The starting design, a 63-residue minibinder, lay with its first and third helices against the target, a DUF2267 domain-containing protein from Hyphomicrobiales.

Target: MQELIDAIVAKTGLAEDKAEAAVGVVLNLLKTQGNQTRIAELLAALPGADDLIAKHAGRLTGMLAGGMMGGPLAAITKLSSLGLNSEQMKVMGTETLAFARAKAGDDLVRQVASNIPGLGGFL

Starting binder: SDDLIYDFLRESVYADARKRGLSEEDAEEAQEVFDELYAEHGEDDYEKIYRKIQRWVERKLRQ

From helix 1, the binder's Leu4, Ile5, Phe8 and Leu9 covered a largely hydrophobic target surface that included Pro72, Leu73, Ile76 and Phe122. From helix 3, Tyr46 lay against the target's Ile76, Thr77, Ser80 and Met89 and hydrogen-bonded to Ser86, while Tyr50 met Met69 and Leu73.

Every structure and binding effect here was computed, not measured. Each mutant was compared with the working design, the best up to that point. Replacements always refer to the binder.

## Mutant 1

With p.Leu9Gly and p.Glu11Lys, computed binding held steady. Glycine nearly lost touch with the target's Leu73 and Ile76, and lysine gave up a hydrogen bond to its Gly118 backbone. New binder contacts with Leu73, from Ser12 and Phe34, may have compensated. The starting design was retained.

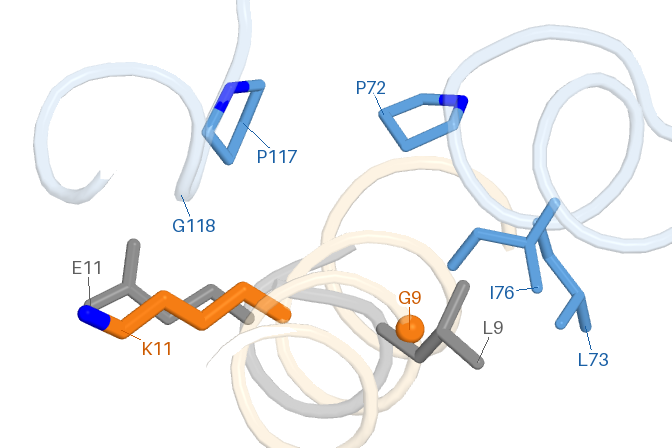
Replacements p.Leu9Gly and p.Glu11Lys near Leu73, Ile76, Pro117 and Gly118, with old side chains gray, new ones orange and target residues blue. Only one of the repeated predictions is pictured each time, with dashes for its possible hydrogen bonds; the text counts only contacts that most of the models share.

## Mutant 2

The pair p.Leu4Val and p.Tyr46His was expected to reduce affinity. Valine no longer reached the target's Gly121, and histidine lost both Met89 and the hydrogen bond to Ser86. Both side chains were probably too short, and the pair was dropped.

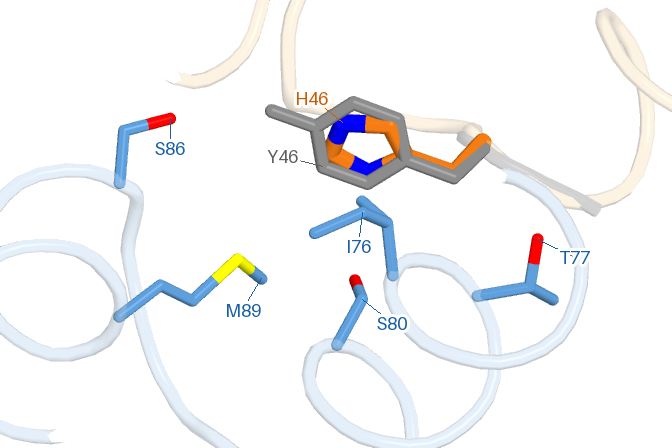
Replacement p.Tyr46His beside the target's Ile76, Ser86 and Met89.

## Mutant 3

After p.Phe8Leu and p.Tyr50Asn, the modelled interface improved. Leucine kept all of phenylalanine's target partners except Ile116, while asparagine held Leu73 and traded Met69 for Met68. Neither site apparently needed an aromatic ring, though the contacts did not explain the gain. This became the working design.

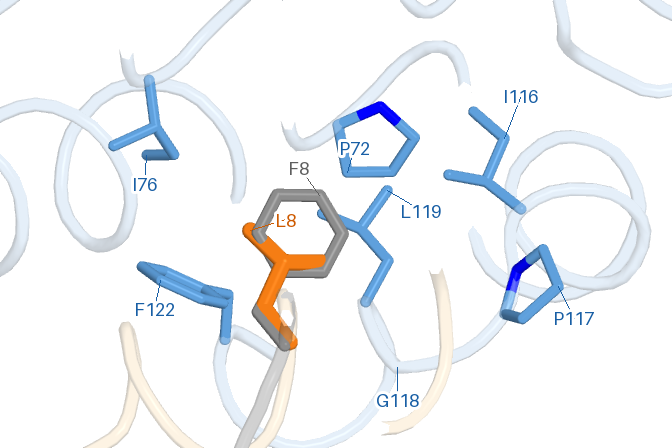
Replacement p.Phe8Leu among the target's Pro72, Ile76, Leu119 and Phe122.

## Mutant 4

Computed binding fell sharply with p.Leu8Ile and p.Ser12Gly. Isoleucine, which branches closer to the backbone, lost the target's Ile76 and Leu119, and glycine lost Pro72. Poorer packing, or a helix loosened by glycine, could have been responsible. Neither was kept.

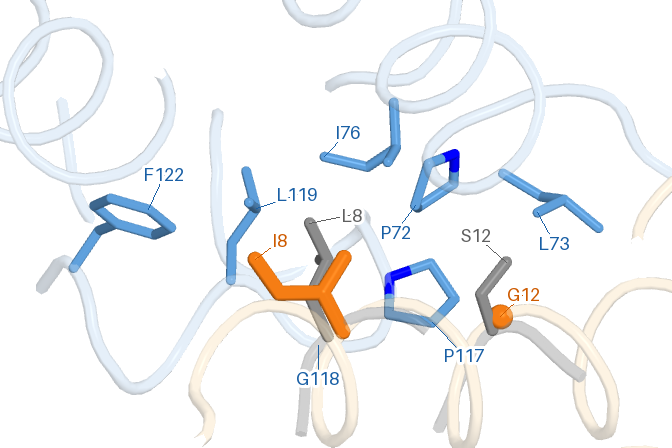
Replacements p.Leu8Ile and p.Ser12Gly near the target's Pro72, Ile76 and Leu119.

## Mutant 5

The modelled interface deteriorated with p.Leu4Glu and p.Leu9Glu. Glu4 formed a salt bridge with the target's Lys90 but lost Gly121, and Glu9 only grazed Leu73 and Ile76. Since glycine had been tolerated at position 9, charge beside a hydrophobic surface seemed a likelier cost there than lost packing.

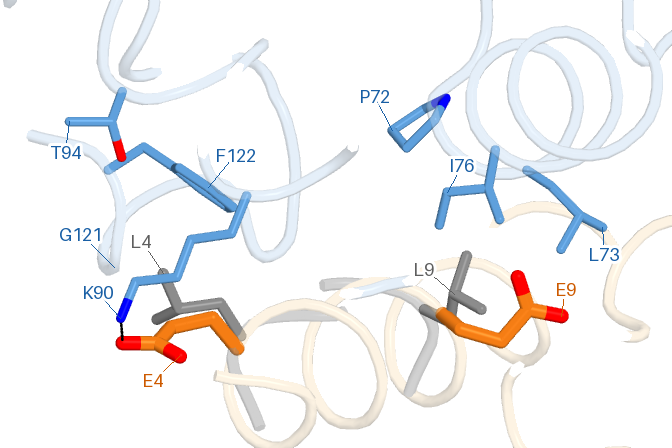
Replacements p.Leu4Glu and p.Leu9Glu near the target's Leu73, Ile76 and Lys90.

## Mutant 6

Together, p.Val13Phe and p.Tyr46Met were expected to reduce affinity greatly. Phenylalanine gained the target's Leu73, but methionine made no lasting contact where tyrosine had met Ile76, Ser80, Ser86 and Met89. A flexible chain was probably a poor substitute for the rigid ring.

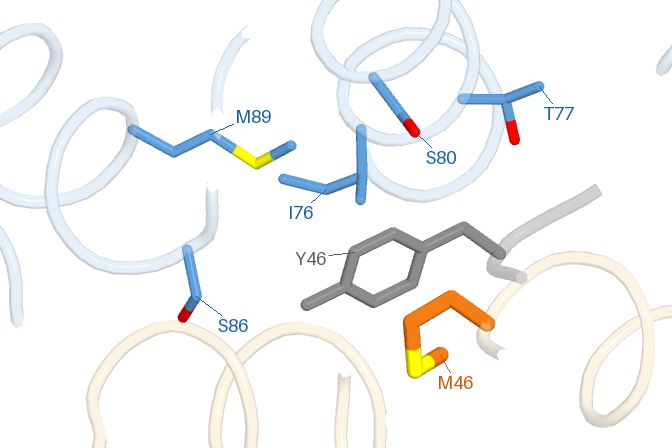
Replacement p.Tyr46Met with the target's Ile76, Ser80, Ser86 and Met89.

## Mutant 7

For p.Asp3Ala with p.Glu11Asp, computed binding went down. Alanine gave up a marginal contact with the target's Lys90, and the shorter acid stayed on Pro117 and Gly118 without the backbone hydrogen bond. Mutant 1 had lost that bond harmlessly, so the cause remained uncertain.

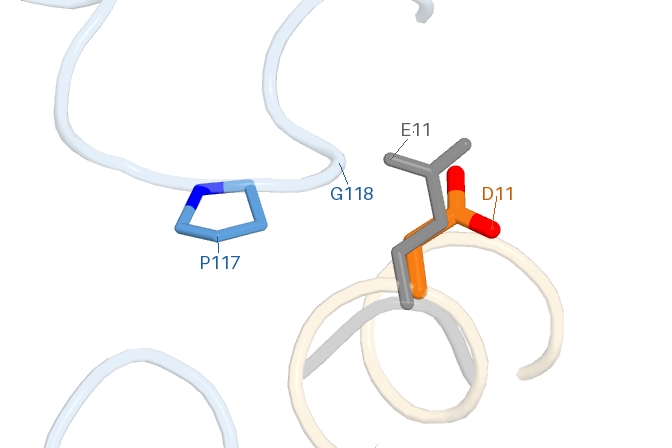
Replacement p.Glu11Asp beside the target's Pro117 and Gly118.

## Mutant 8

Introducing p.Val13Ile and p.Ala15Glu left predicted affinity essentially unchanged. Position 13 still only brushed the target's Met69, and position 15 still rested on Pro117. Both seemed peripheral enough to accept these side chains, and the working design stayed as it was.

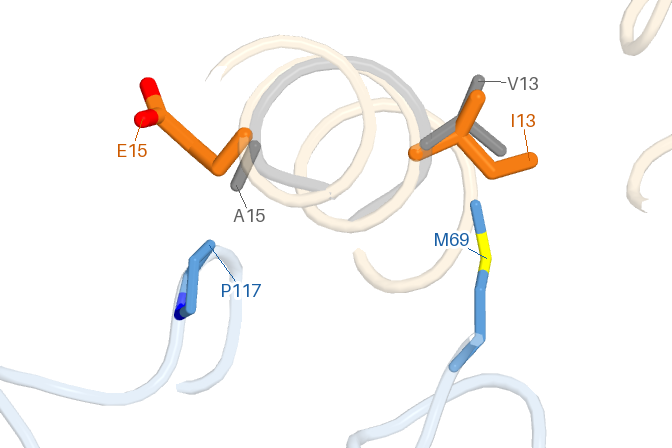
Replacements p.Val13Ile and p.Ala15Glu near the target's Met69 and Pro117.

## Mutant 9

With p.Ala15Trp and p.Tyr46Ile, the modelled interface deteriorated badly. Tryptophan found nothing beyond the target's Pro117, while isoleucine kept Ile76 and Met89 but lost Ser80 and the Ser86 hydrogen bond. Hydrophobicity alone seemed insufficient at position 46.

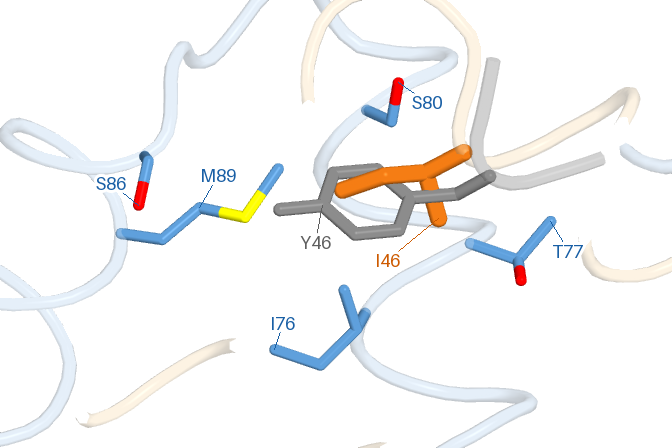
Replacement p.Tyr46Ile with the target's Ile76, Ser80, Ser86 and Met89.

## Mutant 10

Computed binding declined with p.Leu4Phe and p.Ser12Trp. Phenylalanine swapped the target's Gly121 for Met89, and tryptophan spread from Pro72 onto Met69, Leu73 and Pro117. However, the binder's Ile5 lost Met89 and Lys90, and its Leu8 lost Ile76, suggesting that the bulk displaced existing packing.

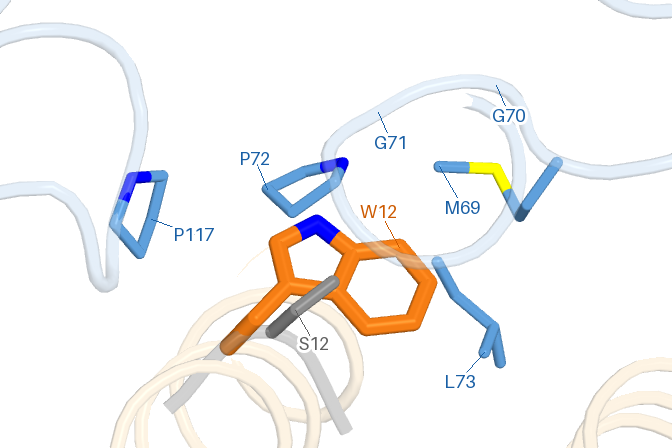
Replacement p.Ser12Trp among the target's Met69, Pro72, Leu73 and Pro117.

## Mutant 11

The replacements p.Asn50Trp and p.Gln54Tyr were expected to lower affinity. Tryptophan merely matched asparagine's contacts with the target's Met68 and Leu73, and tyrosine largely lost glutamine's hold on the Gly67 to Met69 loop. Slimmer polar side chains may have fitted this loop better.

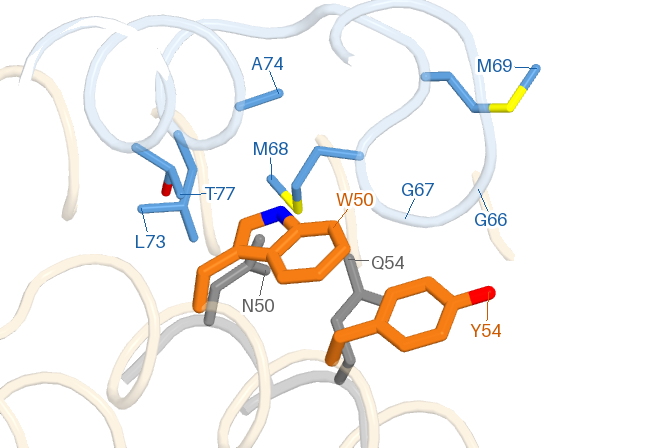
Replacements p.Asn50Trp and p.Gln54Tyr near the target's Gly67, Met68, Met69 and Leu73.

## Mutant 12

Computed binding scarcely moved with p.Glu43Lys and p.Glu47Arg. Position 43, in a binder loop, still touched the target's Ser86, and position 47 still touched Thr77. Both partners are uncharged, which may explain the tolerance of reversed charges. The pair was not adopted.

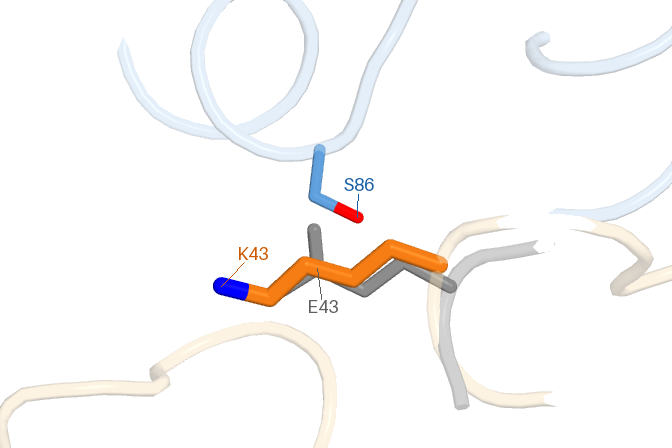
Replacement p.Glu43Lys beside the target's Ser86.

## Mutant 13

A large drop in predicted affinity followed p.Ser12His and p.Ala17Arg. Histidine stayed on the target's Pro72, and arginine only skimmed Met68, as alanine had Met69. The binder's Asp16 lost Met69 while its Arg20 bonded to the Gly67 backbone, shifts that hardly explained so large a fall.

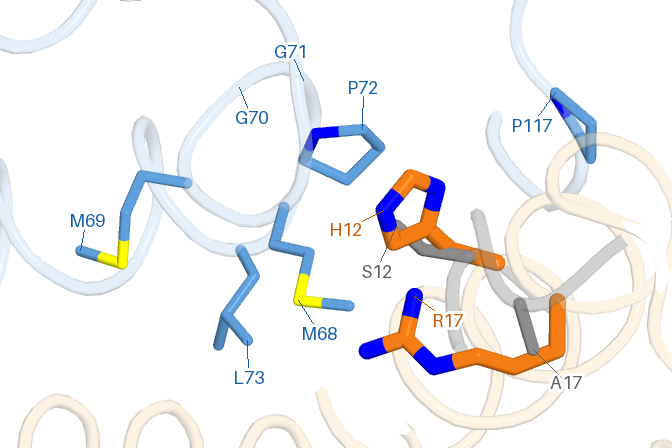
Replacements p.Ser12His and p.Ala17Arg near the target's Met68, Met69 and Pro72.

## Mutant 14

Combining p.Ile5Tyr and p.Glu11His made the modelled interface deteriorate. Tyrosine added the target's Phe122 to isoleucine's contacts, while histidine lost Gly118. Despite new hydrogen bonds to the target backbone, the binder's Leu8 left Ile76 and its Tyr46 stopped bonding to Ser86, perhaps because the new ring crowded them.

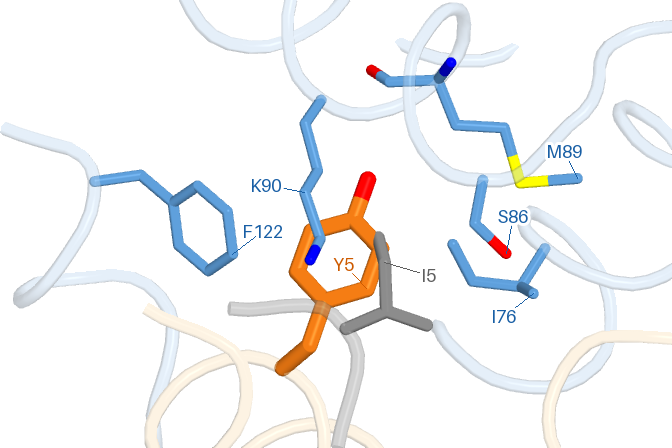
Replacement p.Ile5Tyr among the target's Ile76, Met89, Lys90 and Phe122.

## Mutant 15

With p.Ile5Asp and p.Ser12Ala, computed binding plunged. No reliable binding arrangement emerged, so new contacts could not be read. Isoleucine had packed against the target's Ile76, Met89 and Lys90, and serine against Pro72. Burying an acid at position 5 was a plausible cause, though alanine could not be cleared.

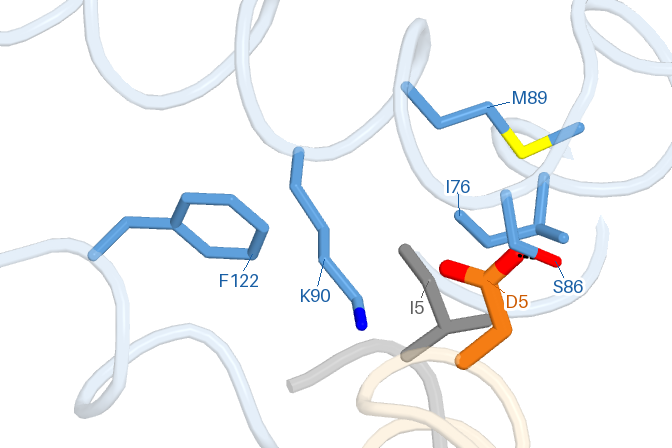
Replacement p.Ile5Asp with the target's Ile76, Met89 and Lys90.

## Mutant 16

The modelled interface was about as good with p.Leu8Met and p.Asn50Gln. Methionine kept leucine's target contacts apart from Leu119. Glutamine held Leu73, exchanged Met68 for Met69 and hydrogen-bonded to Thr77. These conservative replacements seemed to preserve the fit, but were not carried forward.

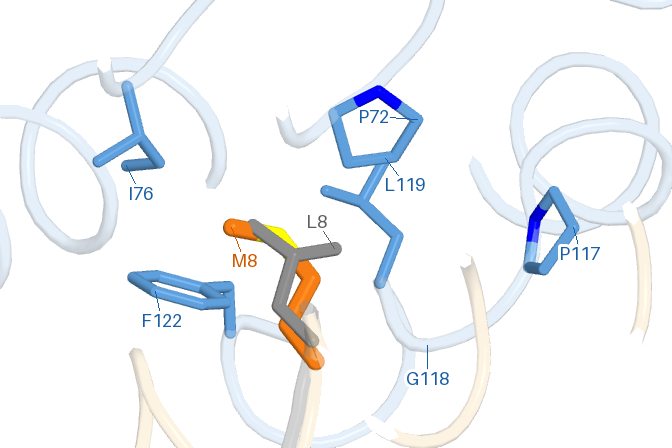
Replacement p.Leu8Met among the target's Pro72, Ile76, Leu119 and Phe122.

## Mutant 17

The pair p.Asp2Asn and p.Glu43Asp was expected to leave affinity much the same. Position 2 lost its backbone hydrogen bond to the target's Lys90, while Asp43 gained a hydrogen bond to Ser86. These loop changes may have cancelled or simply mattered little, and neither was kept.

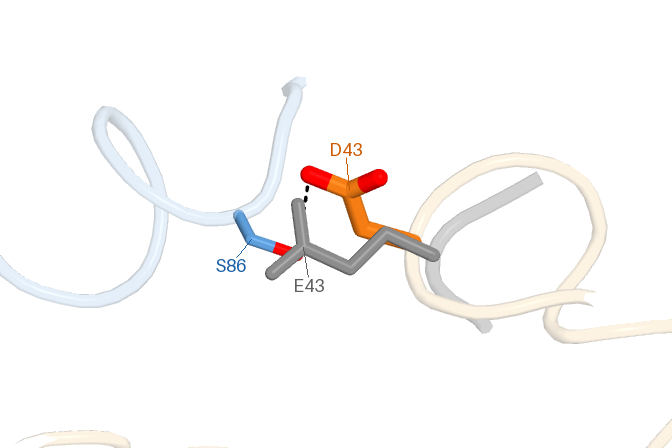
Replacement p.Glu43Asp beside the target's Ser86.

## Mutant 18

Computed binding went up strongly with p.Glu11Lys and p.Asp16Glu. Lysine kept the target's Pro117 but lost Gly118, and glutamate stayed on Gly70 while losing Met69 and the Gly70 backbone hydrogen bond. The gains lay elsewhere: the binder's Val13 reached Leu73, Arg20 bonded to the Met68 backbone, and Asn50 met Met69.

The binder may have settled more closely against this loop. Because p.Glu11Lys had also appeared in the neutral mutant 1 and neither replacement was tested alone, credit could not be divided. Both were kept.

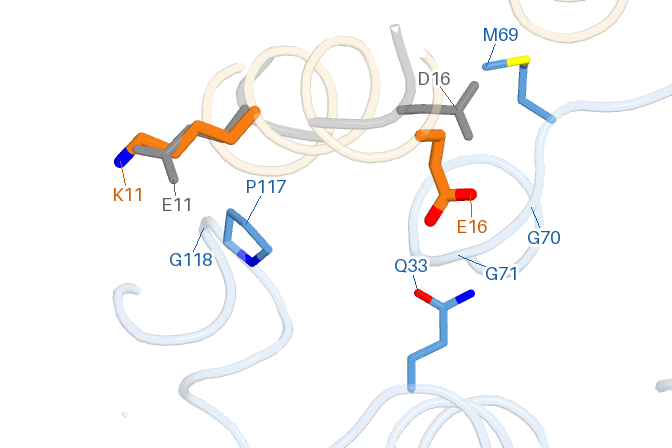
Replacements p.Glu11Lys and p.Asp16Glu near the target's Met69, Gly70, Pro117 and Gly118.

## What the predictions favored

Mutant 18 was the best overall, carrying p.Phe8Leu, p.Glu11Lys, p.Asp16Glu and p.Tyr50Asn. Its interface was confidently modelled, and its predicted binding far exceeded that of the start.

Final binder: SDDLIYDLLRKSVYAEARKRGLSEEDAEEAQEVFDELYAEHGEDDYEKINRKIQRWVERKLRQ

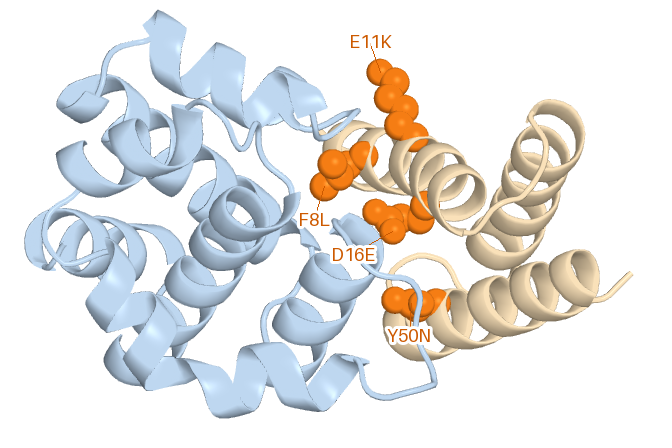
The final complex, with the target pale blue, the binder pale orange and side chains that differ from the start as orange spheres.

Since replacements came in pairs, preferences at single positions remained inferences. The predictions favored medium-sized hydrophobic side chains on helix 1: leucine at 4, isoleucine at 5, and leucine or methionine at 8, covering the target's Pro72, Ile76 and Phe122. They also favored serine at 12 against Pro72, and tyrosine at 46 spanning Ile76, Ser80, Met89 and Ser86. Every mutant that altered either position lost computed binding.

Around the target's Gly67 to Gly70 loop, the models favored polar binder residues: Glu16, Arg20, Asn50 or Gln50, and Gln54, with Lys11 on Pro117 across the site. Positions 43 and 47 tolerated reversed charges. The predictions argued against acids on the hydrophobic face, glycine or bulk at 12, and new aromatic rings, whose extra contacts tended to come at their neighbors' expense.